# Minibinder design against a flagellar FlbD family protein

The target is a flagellar FlbD family protein from Bradyrhizobium.

Target sequence: MIRRRAFITALGIAAMWPLAARAQDPALARLGAIKLTEPRGKPVYINIALLTFVKPDAHIAGASVELGLTSGRVQAVQENIEEIIRLVRASHRGELTWIKLTEPNGKSIYINVSQVTAVRSDSQIPGANAELGFASGKLQGVRETSDEVMQLVATLAGQTGRLP

Starting binder sequence: SEVIEKLKNIRDPKELKEKAKELKKRKGLSKDDKFIIENYLGYVKLMEDGSYARAKDSKQQIDWYIEQIEN

Here is the predicted structure of the unmutated complex.
């Protein structure tokens, strides 16, 4: 609640300003950012292009979802996975780069394919049939095979119209 | 806080579990102490389940929250 109002007008171009709690600030959406809620209730602003994955099974009290960041860090948030995926898909930066895969535990995981550096067919992770790598060195096992992952990537590419 | 200091110095998950359960029973715990206690119990559950990669992520997040609380 203690925000310096002096910056608001000077930063009218800014993607940083919180608005009504009900809806996302349109300026944030144009910059590819979304406003989410930390486990303890404080706002966190996430650049969608820097997300690697979204998982529905957070292990931090008060959180429902875990977000992977390109740094390798994980950010827990209160919003449920459906809300987050809706926000990601509504963003100019997150549209059509995401596929839905299956964690070794059987739960859905959403992967930002633009951040995947490798898909390997061999994994040491129990229950995984493929392993996704990210630039940070973080690895994610999935139940899908590497061929199935690449088929989903190909299907996504056909839907974007961005491929010639 | 005393609660956080006691928990963050325990390396053995079994000892951490027992200490976290003990501290959880105290009266007058702050919101911050309750939050950290619950998160360490979650971390221990991941360790018990063999979910070591996720346990590492959990521990990293807990360390970050402790830093925020102490600053």
């Amino acid at each position: 609640m203690i925000r310096r109002r002096a910056f608001i007008t000077a930063l009218g171009i800014a993607a940083m300003w919180p608005l009504a709690a009900r809806a996302q600030d349109p300026a944030l959406a144009r910059l590819g950012a979304i406003k989410l809620t930390e486990p303890r209730g404080k706002p966190v602003y996430i650049n969608i292009a820097l997300l690697t994955f979204v998982k529905p099974d957070a292990h931090i009290a008060g959180a429902s979802v875990e977000l992977g960041l390109t740094s390798g860090r994980v950010q827990a948030v209160q919003e449920n996975i459906e809300e987050i995926i809706r926000l990601v898909r509504a963003s100019h930066r997150g549209e059509l780069t995401w596929i839905k895969l299956t964690e070794p535990n059987g739960k859905s995981i959403y992967i930002n394919v633009s951040q995947v550096t490798a898909v390997r067919s061999d994994s040491q992770i129990p229950g995984a049939n493929a392993e996704l790598g990210f630039a940070s060195g973080k690895l994610q096992g999935v139940r899908e095979t590497s061929d199935e992952v690449m088929q989903l990537v190909a299907t996504l590419a056909g839907q974007t119209g961005r491929l010639p | 806080s005393e609660v956080i200091e006691k928990l963050k110095n325990i390396r053995d998950p079994k000892e951490l579990k027992e200490k976290a359960k003990e501290l959880k029973k105290r009266k007058g715990l702050s919101k911050d102490d309750k939050f950290i206690i619950e998160n360490y119990l979650g971390y221990v559950k991941l360790m018990e389940d063999g979910s070591y990669a996720r346990a590492k992520d959990s521990k990293q997040q807990i360390d970050w929250y402790i830093e925020q609380i102490e600053n």

All structures and binding outcomes here are computed predictions, and none comes from an experiment.

## Around the target's P39 and R40

Round 1 mutates F35→L in the binder's helix 3, and predicted affinity turns out far lower. In the parent, the best design so far, F35 rests against the target's P39, R40, I60 and A61. The model cannot place the mutant reliably. Leucine is also hydrophobic, but probably lacks the breadth to cover all four residues.

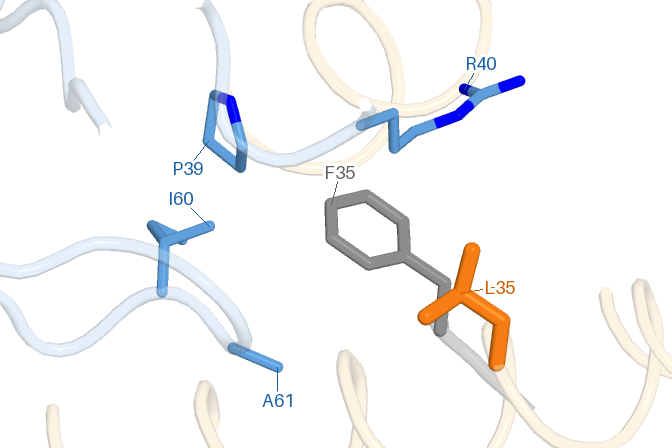
F35→L overlaid on the parent's pose near the target's P39, R40, I60 and A61, with the old side chain gray, the new one orange and target residues blue. Each close-up shows one of several predicted models, with close polar atoms joined by dashes; only those that persist from model to model count as bonds in the text.

From what the model says, I69→P in helix 4 (round 2) likely diminishes binding sharply. I69 lies against the target's R40, whereas the mutant has no dependable bound position. Proline has no backbone NH to donate and may distort the end of the helix as well as removing that packing.

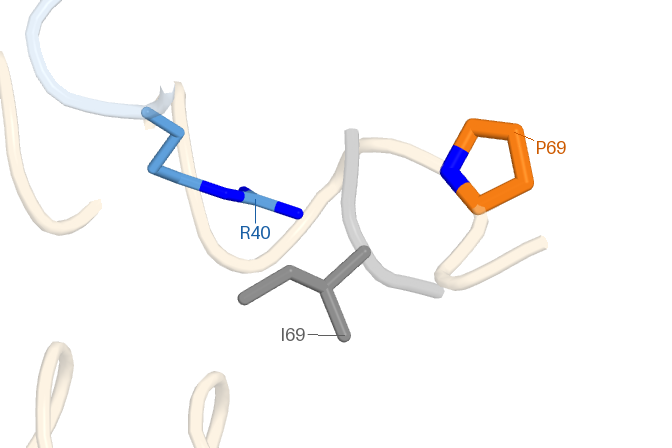
I69→P overlaid on the parent's pose beside the target's R40.

In round 3, the binder bearing Y65→V is predicted to engage the target far less tightly than the parent does. The tyrosine, in helix 4, contacts the target's P39 and I60. With valine the docking becomes uncertain, plausibly because so short a side chain cannot reach across this nonpolar patch.

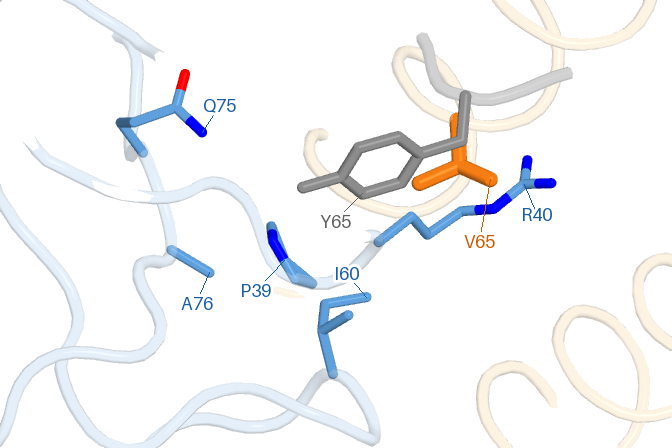
Y65→V with the target's P39, R40, I60, Q75 and A76.

Predicted affinity following Q68→E in round 4 turns out higher. The glutamine makes no consistent target contact, while the glutamate forms a salt bridge with the target's R40. That pairing appears to outweigh the nearby negative charge of the target's E38. E68 is carried forward.

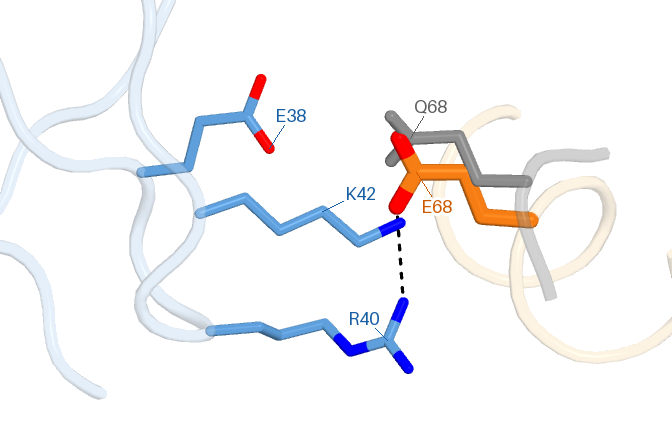
Q68→E with the target's E38, R40 and K42.

## The target's H59 to A61 loop and R73 to A76 strand

Round 5 tries W64→K, which the model suggests greatly diminishes binding. The parent's tryptophan lies against the target's R73. Lysine instead makes a salt bridge with the target's E38 and a hydrogen bond to its Q75. These exposed polar contacts seem a poor exchange for a broad ring against an arginine.

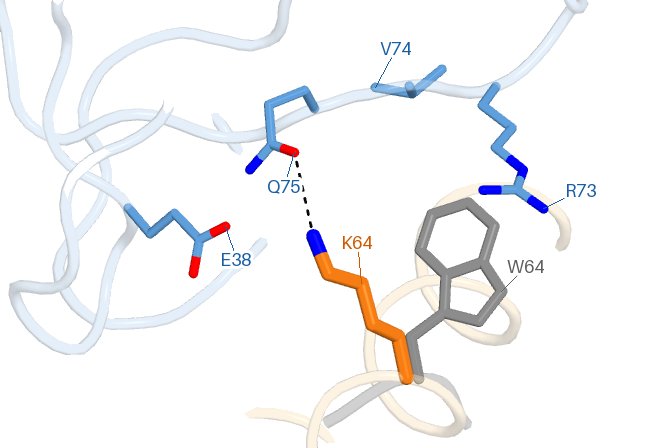
W64→K with the target's E38, R73, V74 and Q75.

The binder bearing L46→M (round 6) is expected to engage the target less tightly than the parent. Both side chains meet the target's H59, but the binder's Q61 loses a hydrogen bond to the backbone of the target's A76. The more flexible methionine may seat the helices differently, though the contacts do not establish how.

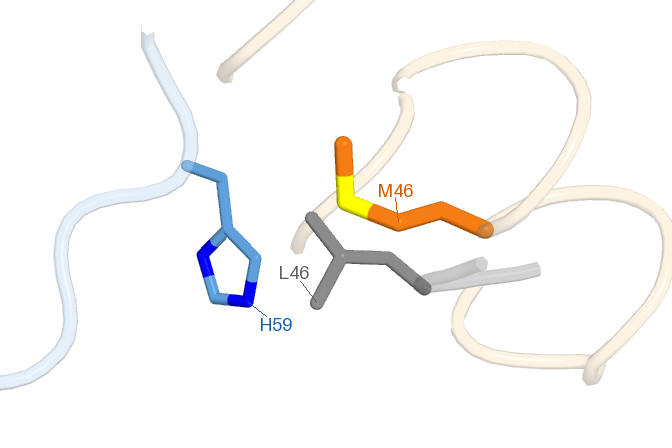
L46→M beside the target's H59.

In round 7, computed affinity following Q61→F is far lower. The parent's Q61 sits against the target's I60 and V74 and hydrogen-bonds to the backbone of its A76. The mutant yields no trustworthy complex. Despite the hydrophobic neighbours, a rigid ring may fit poorly here, and it cannot make that hydrogen bond.

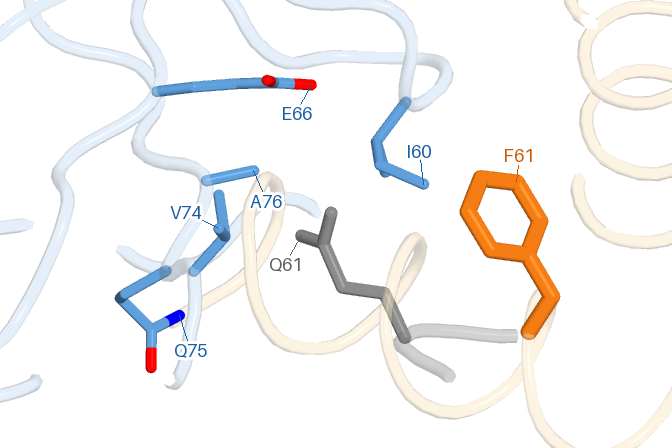
Q61→F overlaid on the parent's pose near the target's I60, E66, V74, Q75 and A76.

According to the model, N39→S in helix 3 (round 8) likely enhances binding. Like asparagine, serine touches the target's I60 and hydrogen-bonds to the backbone of its A61. The unchanged contacts do not explain the gain, although a smaller polar group may fit more easily against the loop. S39 joins E68 in the parent.

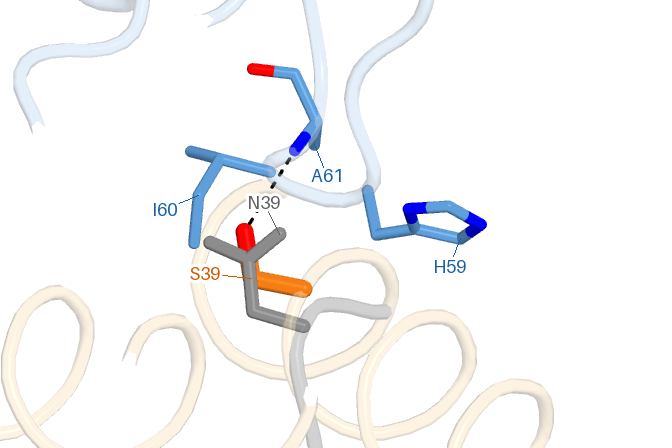
N39→S with the target's H59, I60 and A61.

With Q61→Y in round 9, the binder is predicted to hold the target far less tightly than the parent does. Tyrosine keeps glutamine's contacts with the target's I60 and V74, adds P39, Q75 and A76, and hydrogen-bonds to Q75.

Its neighbours lose ground, however. The binder's S39 comes off the target's I60, and the binder's Y65 leaves both P39 and I60, gaining a hydrogen bond to the target's R40 instead. The new ring seems to make its contacts by crowding out more useful ones.

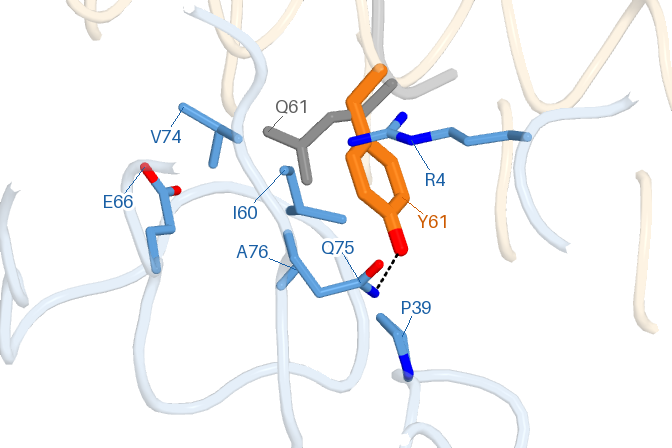
Q61→Y with the target's R4, P39, I60, E66, V74, Q75 and A76.

## The charged patch around the target's E66

Modelled affinity following R54→D in round 10 turns out lower. The arginine, in helix 4, forms salt bridges with the target's D57, E66 and E103 and a hydrogen bond to the backbone of that D57. It also lies against the target's like-charged K55. Aspartate pairs with K55 but gives up the acidic partners, which suggests that a long, positive side chain suits this mostly negative patch.

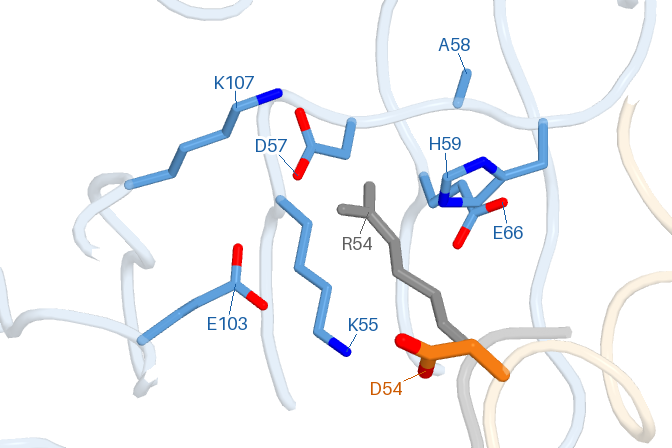
R54→D with the target's K55, D57, A58, H59, E66, E103 and K107.

## Around the target's H59, I60 and A61

The model indicates that S39→M (round 11) likely weakens binding a great deal. Serine contacts the target's I60 and bonds to the backbone of its A61, while the methionine mutant has no well-defined placement. Taken with round 8, this suggests a tight spot that takes a small hydrogen-bonding residue better than a long nonpolar one.

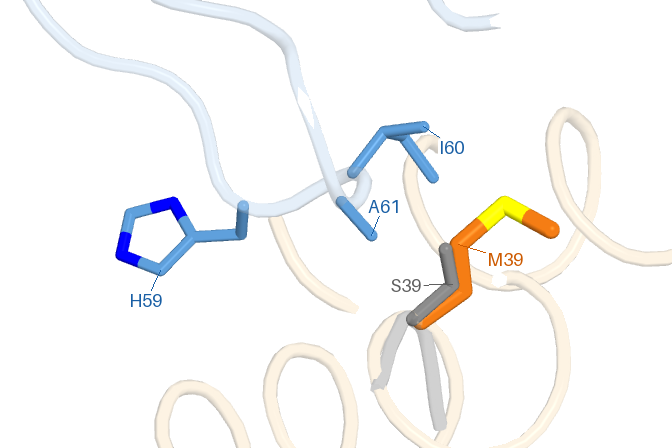
S39→M overlaid on the parent's pose near the target's H59, I60 and A61.

In round 12, the binder bearing Y65→M is expected to engage the target much less tightly than the parent. Methionine lies on the target's R40 instead of its P39 and I60, and the binder's F35 also loses touch with I60. As neither valine nor methionine can stand in, tyrosine's broad ring probably matters more than hydrophobicity alone.

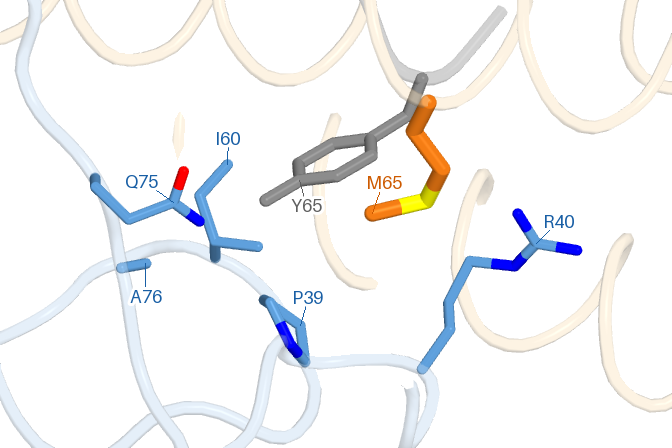
Y65→M with the target's P39, R40, I60, Q75 and A76.

Predicted affinity following Q61→D in round 13 is far lower. Where glutamine rests on the target's I60 and V74, aspartate only grazes I60, R73 and V74, and the binder shifts position. Its I62 gains contact with the target's I60, but its F35 leaves the target's P39. The binder's R54 and E68 also lose their salt bridges to the target's E103 and R40, respectively.

A short, charged side chain thus fares poorly, as the two aromatics do. The site seems to favor glutamine's combination of reach, slimness and neutrality.

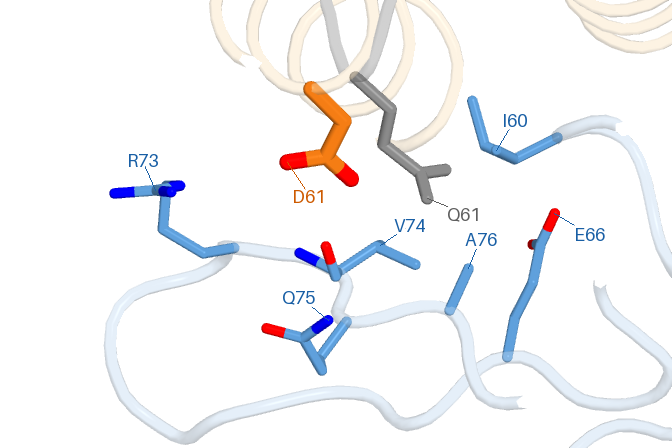
Q61→D with the target's I60, E66, R73, V74, Q75 and A76.

From what the model says, S58→T in helix 4 (round 14) likely enhances binding. Serine only brushes the target's I60, whereas threonine settles against its H59. The added methyl group plausibly fills a small gap beside the loop while the hydroxyl is retained. T58 is carried forward with S39 and E68.

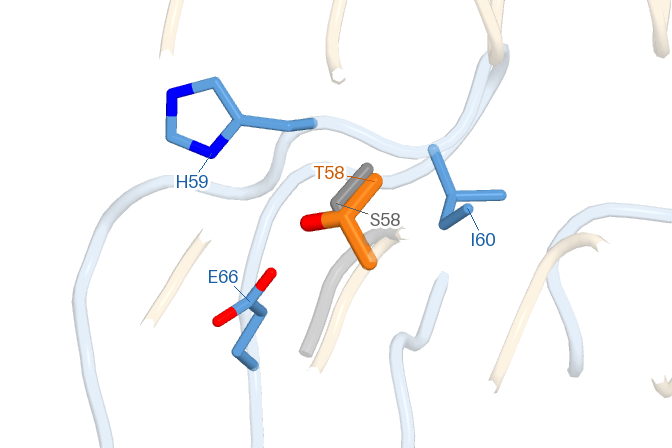
S58→T with the target's H59, I60 and E66.

Round 15 repeats F35→L on the updated parent, and the mutant is predicted to engage the target less tightly. Of phenylalanine's contacts with the target's P39, R40, I60 and A61, leucine keeps only P39. The binder's R54 gains a contact with the target's H59, evidently too little to compensate. The drop is milder than in round 1, perhaps because the mutations adopted since then steady the complex.

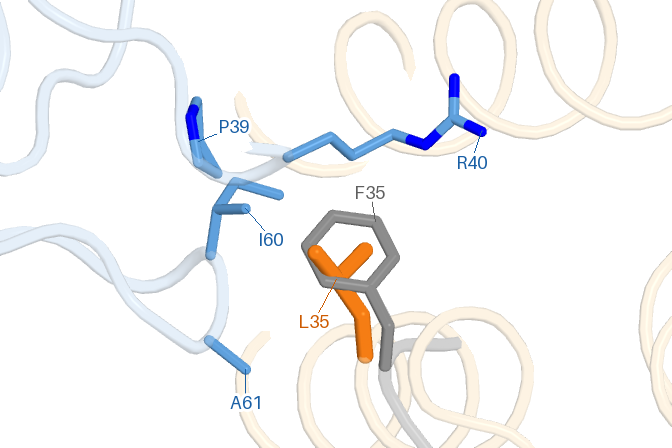
F35→L with the target's P39, R40, I60 and A61.

In round 16, computed affinity following the binder mutation E38→M is about unchanged. Both side chains only skim the target's A61, so this helix 3 position probably contributes little. Elsewhere, the binder's T58 moves from the target's H59 to its I60. The binder's R54 trades its salt bridge with the target's D57 for contact with K55 and a hydrogen bond to the backbone of P56. The mutation is not adopted.

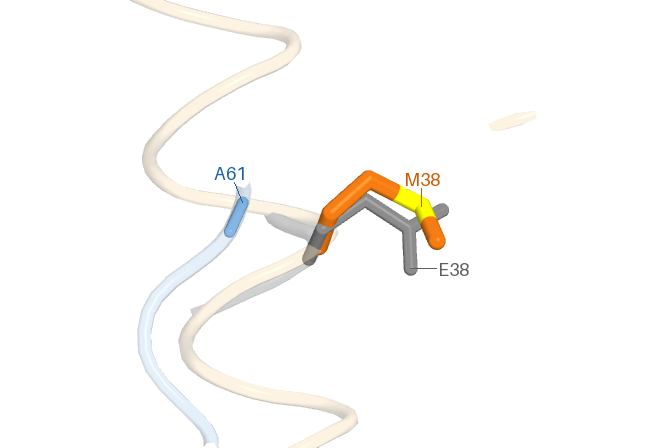
The binder's E38→M beside the target's A61.

## The resulting design and the target's preferences

The best design is the one from round 14, carrying N39→S, S58→T and Q68→E. It is predicted to bind far better than the starting binder, and its interface is modelled with confidence.

Final binder sequence: SEVIEKLKNIRDPKELKEKAKELKKRKGLSKDDKFIIESYLGYVKLMEDGSYARAKDTKQQIDWYIEEIEN

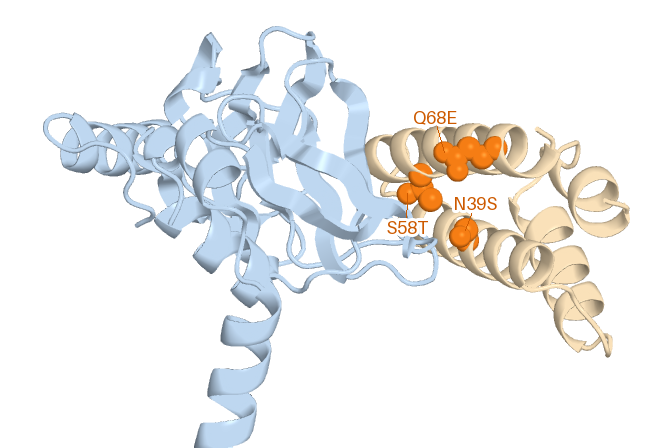
The whole final complex, with the target pale blue, the binder pale orange and the side chains that differ from the start shown as orange spheres.

The predictions favor aromatic rings at binder positions 35 and 65, covering the target's P39 and I60, and tryptophan at 64 against the target's R73. Close to the target's H59 to A61 loop, they favor a small hydrogen-bonding serine at 39, threonine at 58 and leucine at 46. Binder position 61 does best with a slim, neutral glutamine between the target's I60 and V74.

Around this core, the predictions favor complementary charges: glutamate at binder position 68 for the target's R40, and arginine at 54 for the target's D57, E66 and E103. The binder's I69 adds packing on R40. Its D32 and D57 pair with the target's R40 and K138, respectively, though neither is tested by mutation.

The changes the predictions disfavor are non-aromatic replacements at binder positions 35, 64 and 65, methionine at 39 or 46, a ring or a short acid at 61, charge reversal at 54 and proline at 69. New contacts appear to be of little help when they displace the packing on the target's P39 and I60.